# Mutating a minibinder against the UPF0223 protein

The target is the UPF0223 protein from Lactobacillaceae.

Target sequence: MANGDSNFNYPMLDGWSTADIIAVSGLYSAVATAYESGIDRLKLLAAYDAFKQVVPSKAEEKQLDREFGGESGYSIYRTIQAAKQSDKKQLKMEG

Starting binder: MSEKDRIERKIEALLKPLKERFMRGVKAGNRRIMFHILELVRQLSFYFPGLAGRAFEELNRIFNQ

A model of the two together, with the target as the first chain:
């Protein structure tokens, strides 16, 4: 189907527990929501905190971010930077 | 509360907004968003074959209509 054409993914690494999968999936969903319709900024940051407990390494985070975004333009990094630099209740990312 | 109950609550809290986003995609005719949500739920079904598995079957049926 459109897997290569859609170009964003949900990378899951071997060895993650079920709780880890939930935390990481929560962040991917929160970032996608930020691009689609906007999301509560603090909710997004809380999802990121949970993700960082699973993925504390910056290098691993960058790799997952590249795989997550693909050609979509969605970016964990940019979304988190925007959230940290804002004091607004809602965060809406523009492609 | 047991660890199993905590995990089930968390997976339900993840699945609910995913289903809502999927249905907004249906209303908007946005099959790209529908497909990517379906794929996340499919991956989750390997880890949560009950709750996420049932969610996957429901969304997959809608996607293929």
């Amino acid at each position: 189907m459109a897997n290569g054409d859609s170009n964003f993914n949900y990378p899951m690494l071997d060895g993650w527990s079920t709780a880890d999968i939930i935390a990481v999936s929560g962040l991917y969903s929160a970032v996608a929501t930020a691009y689609e319709s906007g999301i509560d900024r603090l909710k997004l940051l809380a999802a990121y905190d949970a993700f960082k407990q699973v993925v504390p390494s910056k290098a691993e985070e960058k790799q997952l971010d590249r795989e997550f975004g693909g050609e979509s333009g969605y970016s964990i990094y940019r979304t988190i930077q925007a959230a940290k630099q804002s004091d607004k209740k809602q965060l809406k990312m523009e492609g | 509360m047991s660890e199993k109950d905590r995990i089930e609550r968390k997976i339900e809290a993840l699945l609910k907004p995913l289903k809502e986003r999927f249905m907004r995609g249906v209303k908007a005719g946005n099959r790209r968003i529908m497909f990517h949500i379906l794929e996340l739920v499919r991956q989750l079904s390997f880890y949560f074959p009950g709750l996420a598995g049932r969610a996957f079957e429901e969304l997959n049926r809608i996607f293929n209509q």

Every structure and change in binding described here is a computed prediction, not a measurement.

## Facing the target's E36 and F8

How do R21M and F35W affect binding, with the starting binder as our working design?

Prediction: Greatly impaired binding. R21, on binder helix 1, forms a salt bridge with target E36 and a hydrogen bond to target S29, while F35, on helix 2, grazes target S6. Methionine cannot make that salt bridge, a plausible cost, but the mutant has no reliable modelled position to inspect.

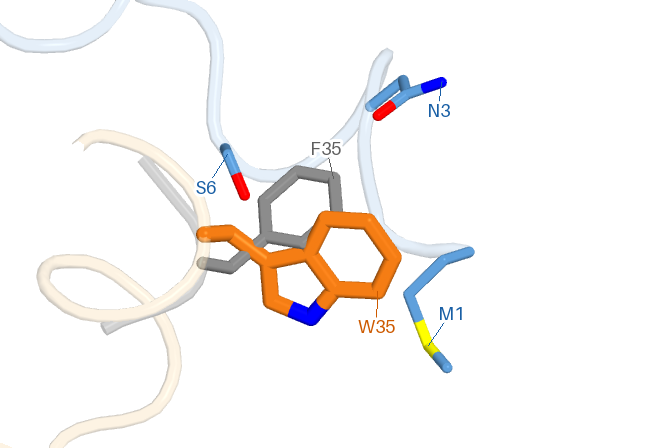
F35W overlaid on the earlier pose near target M1, N3 and S6, with the old side chain gray, the new one orange and target residues blue. These views use one predicted model apiece and draw its polar contacts as dashes; only those that persist from model to model count as bonds in the text.

Is the version with R21T and H36D a better binder than the working design?

Prediction: No, it is much poorer, and its placement is uncertain. Threonine gives up R21's charge, and aspartate brings a negative charge where H36 rests against the ring of target F8. Either could hurt.

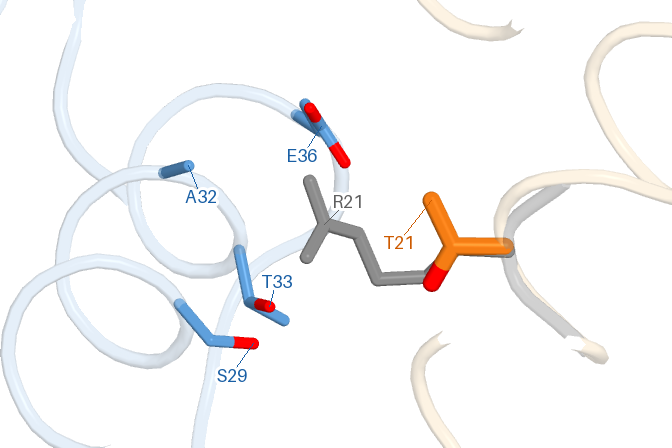
R21T overlaid on the earlier pose, with target S29, A32, T33 and E36.

H36L with E57R would impair recognition of the target. True?

Prediction: True, severely. H36 touches target F8 and hydrogen-bonds through its backbone to target Y10, whereas E57, on helix 3, has no lasting contact. No trustworthy complex emerges, so the cause is unclear.

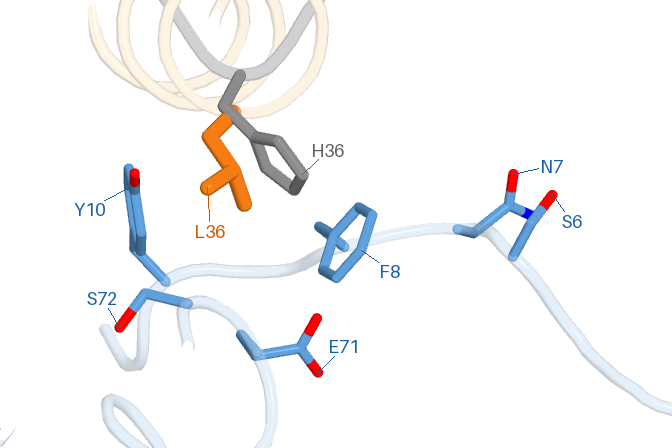
H36L among target F8, Y10, E71 and S72.

What happens to binding with E39Q and F46E?

Prediction: It improves greatly, and this becomes the working design. On helix 2, Q39 settles against target F8, where E39 had no stable contact. Binder R42 gains a hydrogen bond to target N9, while Q43 and L14 gain packing against target Y10 and I22, respectively. A neutral amide may suit the aromatic surface better than a carboxylate. Position 46 has no steady partner before or after, though F46E could contribute indirectly.

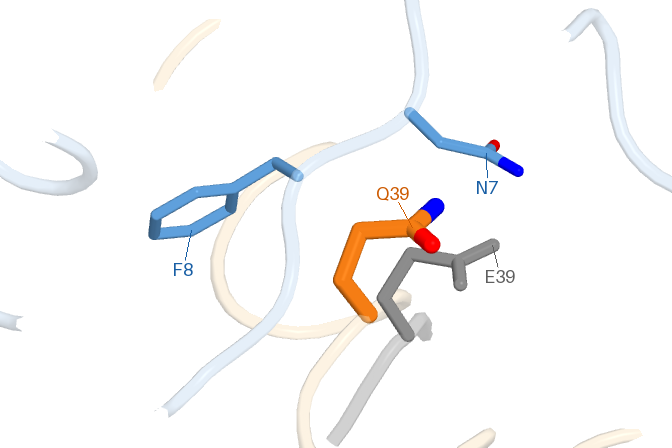
E39Q beside target N7 and F8.

## Around the target's Y10, I21 and I22

Does the mutant carrying L18Y and Q43M bind better than the working design?

Prediction: No, far worse. Q43, on helix 2, lies against target N9 and Y10 and hydrogen-bonds to the latter's backbone, a bond methionine cannot replace. L18Y adds bulk where helix 1 skims target S29. Without a dependable structure, both remain suspects.

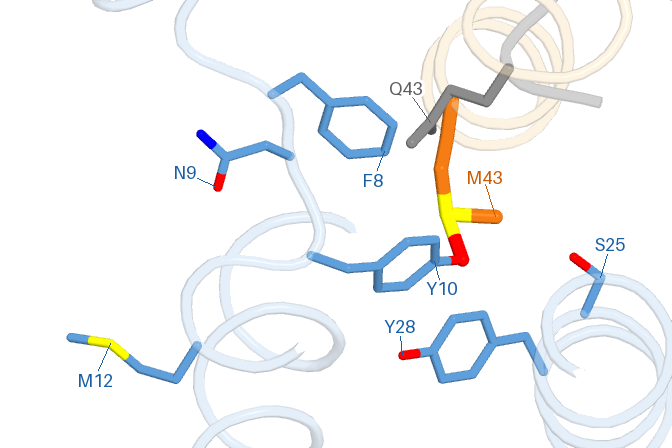
Q43M with target N9, Y10, M12 and their neighbours.

L44A plus Y47F would weaken recognition. Is that so?

Prediction: Yes, by a wide margin. On helix 2, L44 brushes target I21 and S25, and Y47 leans on that same I21. Shrinking the leucine or removing the tyrosine's hydroxyl might unsettle this patch, but the mutant cannot be placed with confidence.

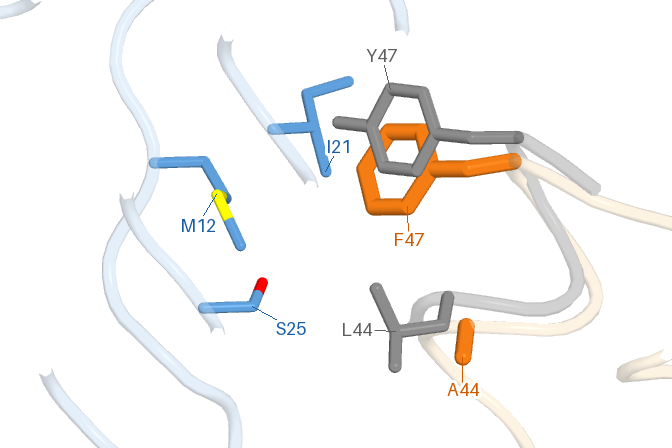
Y47F and L44A near target M12, I21 and S25.

How does binding respond to K10G and L40K?

Prediction: It is greatly impaired. Glycine gives up most of K10's contact with target I22 and may loosen helix 1. K40, on helix 2, keeps the leucine's contact with target Y10, adding a salt bridge to target E71 and a hydrogen bond to the backbone of target F8. However, binder R21 loses hydrogen bonds to target S29 and T33. Partly burying a charge may also cost more than the new bonds repay.

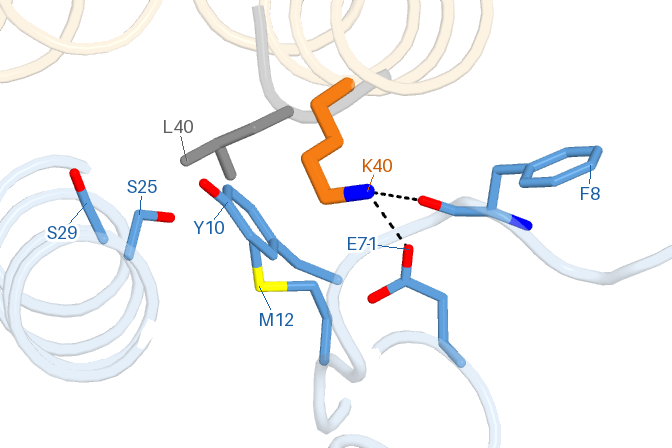
L40K among target F8, Y10, S25, S29 and E71.

Would I11L and R42N make a better binder than the working design?

Prediction: No, a much poorer one, with no convincing bound arrangement. I11L reshapes a helix 1 contact with target I22. On helix 2, asparagine may be too short to keep R42's hydrogen bond to target N9.

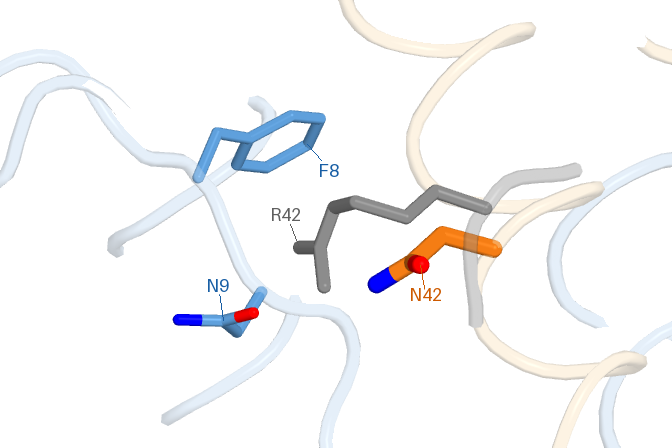
R42N overlaid on the earlier pose beside target F8 and N9.

## Helix 2 and the target's loops

E8D together with H36L would impair recognition. True?

Prediction: Not true; recognition improves, and both mutations carry forward. L36 keeps the contact with target F8 and the backbone hydrogen bond to target Y10, and also reaches target Y74. Leucine plausibly fits this aromatic patch better than the more polar histidine. Binder position 8, on helix 1, makes no regular contact in either form.

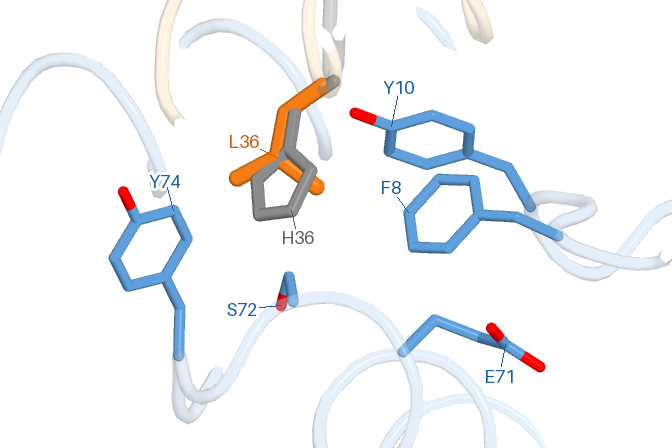
H36L with target F8, Y10, S72 and Y74.

What is the effect of I37A and E57R on binding?

Prediction: Improved binding, giving a new working design. Position 37 still only grazes target Y10, and position 57 still has no steady partner. Elsewhere, binder L18 meets target S29 and binder R24 hydrogen-bonds to target S37, while R21 loses its bonds to target S29. A smaller residue at 37 may let the helices settle differently.

The working design now holds both H36L and E57R, which fare badly together in the starting binder. Their effect evidently depends on the surrounding sequence.

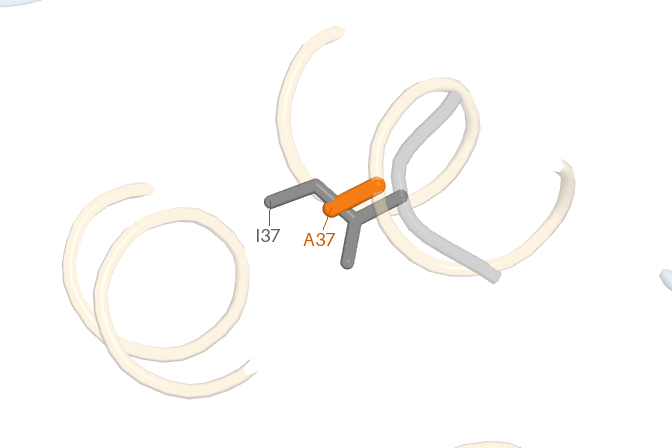
I37A, with no target residue close enough to draw.

Is the version with I11N and F35V better than the working design?

Prediction: No, it is a poorer binder. V35 touches target D5 instead of F8, giving up a contact between aromatic rings. N11 skims target I22 as isoleucine does, but asparagine is polar and less suited to a helix. Either change could explain the decline.

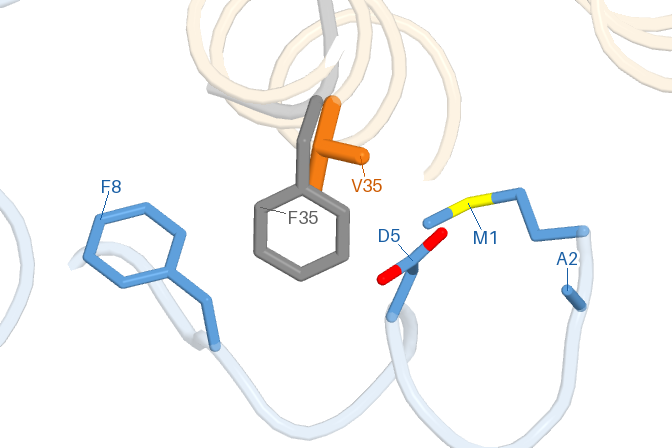
F35V near target M1, A2, D5 and F8.

F35Y with L40I would harm recognition. True or false?

Prediction: True, and the loss is large. Y35 keeps the contact with target F8. L40 spans target Y10, S25 and S29, whereas I40 retains only Y10. Isoleucine's branch near the backbone may fit poorly here, although the new hydroxyl at 35 could share the blame.

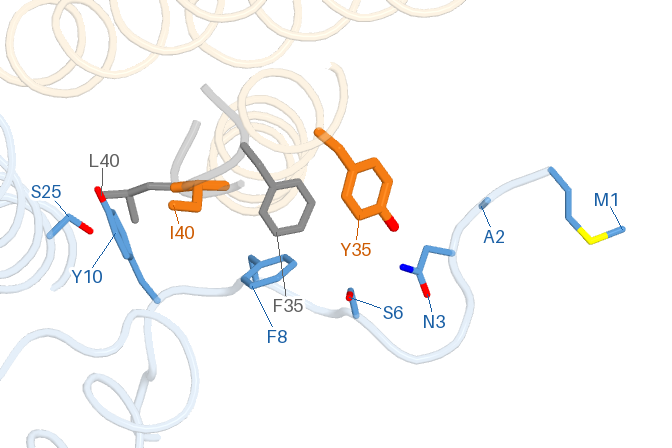
L40I and F35Y with target S6, F8, Y10 and S25.

How does binding fare with L36H and A37V?

Prediction: It is impaired. Histidine retains target F8 and S72 but loses Y74, supporting the case for leucine at 36. V37 loses alanine's faint contact with target Y10, and binder L18 and L40 both let go of target S29, so extra bulk at 37 may matter too.

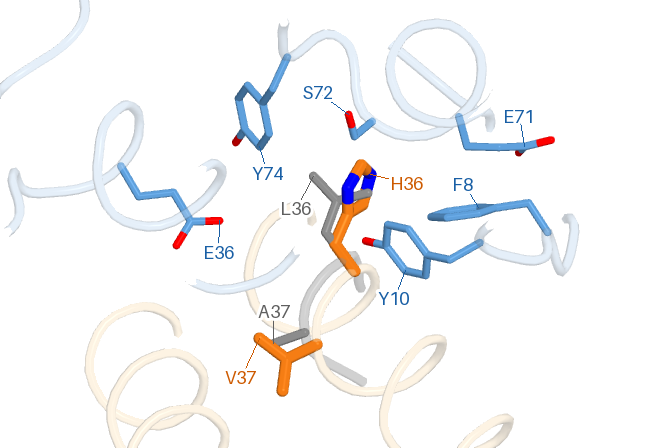
L36H and A37V among target F8, Y10, S72 and Y74.

## The flanks at the target's E36, I22 and S72

Do I33H and L44I give a better binder than the working design?

Prediction: No, they are about on par, and the working design stays. On helix 2, H33 rests on target E36 as isoleucine does. I44 sits more firmly against target S25, while binder L40 trades that residue for target Y28. The packing appears to be redistributed with little net gain.

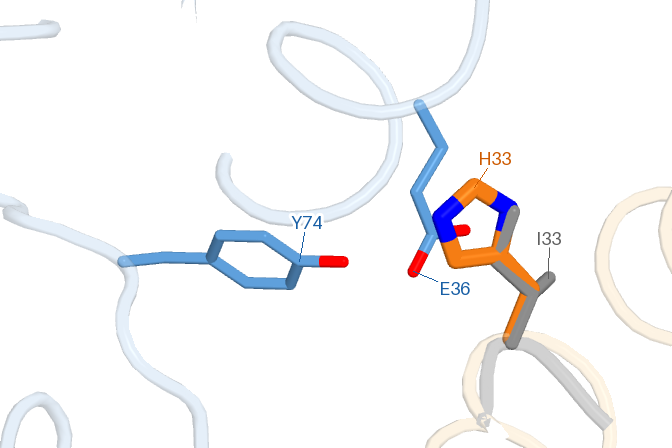
I33H beside target E36 and Y74.

K10A and I11L would impair recognition. True?

Prediction: Not true; recognition stays about steady, and neither mutation is kept. A10 still contacts target I22, and L11 grazes it as I11 does. This tolerance casts suspicion on R42N in the earlier I11L pairing, though the background differs. Binder L40 loses target S29 here too, so that contact alone seems not to decide outcomes.

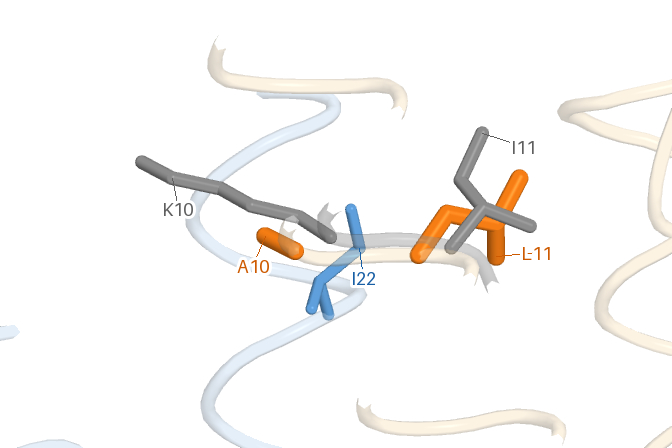
K10A and I11L next to target I22.

What do R32M and F63K do to binding?

Prediction: They impair it greatly. R32, on helix 2, hydrogen-bonds to the backbone of target E71 and S72, whereas methionine merely rests against S72. The binder shifts, and its Q39 and R42 lose their contacts with target F8. Losing the arginine's anchoring is a likely cause. Position 63 has no consistent target contact either way, but lysine there could disturb helix 3.

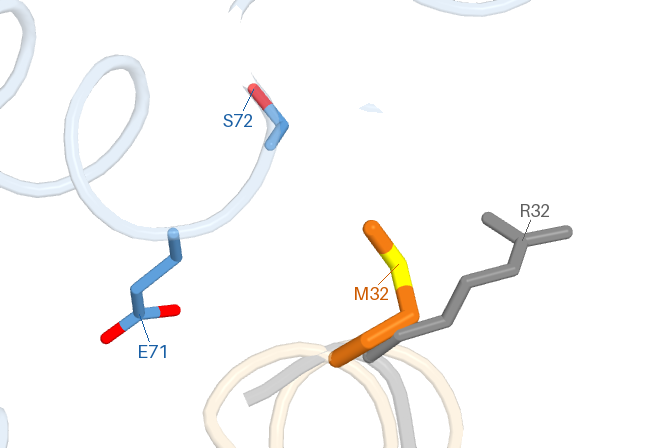
R32M near target E71 and S72, with the old binder overlaid on the new pose.

## What the target wants from a binder

The best design carries E8D, H36L, I37A, E39Q, F46E and E57R. It is predicted to bind far better than the starting binder, with a confidently modelled interface.

Final sequence: MSEKDRIDRKIEALLKPLKERFMRGVKAGNRRIMFLALQLVRQLSEYFPGLAGRAFRELNRIFNQ

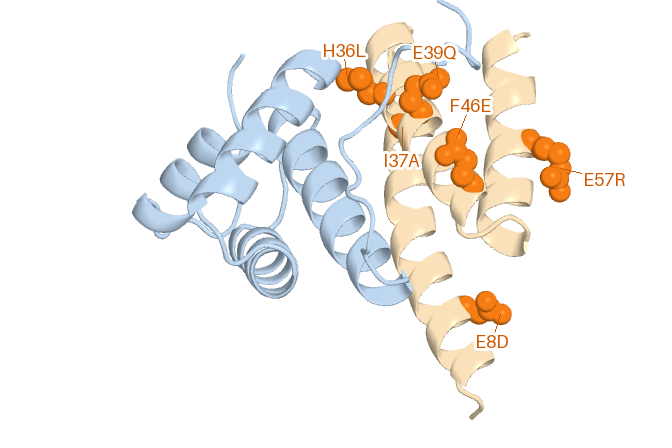
The final complex, with the target pale blue, the binder pale orange and side chains that differ from the start as orange spheres.

Because the mutations come in pairs, preferences at single positions are inferences. The predictions favor a helix 2 that covers the target's aromatic F8, Y10 and Y74 with uncharged side chains: phenylalanine at 35, leucines at 36 and 40, and glutamine at 39, with a small alanine at 37. Binder L14, Y47 and F48 supply further hydrophobic packing along the target helix bearing I21 and I22.

Around that core, the predictions favor long polar side chains: R21 for target E36, R32 for the backbone of target E71 and S72, and R42 and Q43 for the target loop from F8 to Y10.

Binder positions 10, 11, 33 and 44 tolerate some substitutions. The predictions argue against replacing the polar anchors with shorter or nonpolar residues, placing a negative charge beside target F8, or putting lysine or isoleucine at position 40.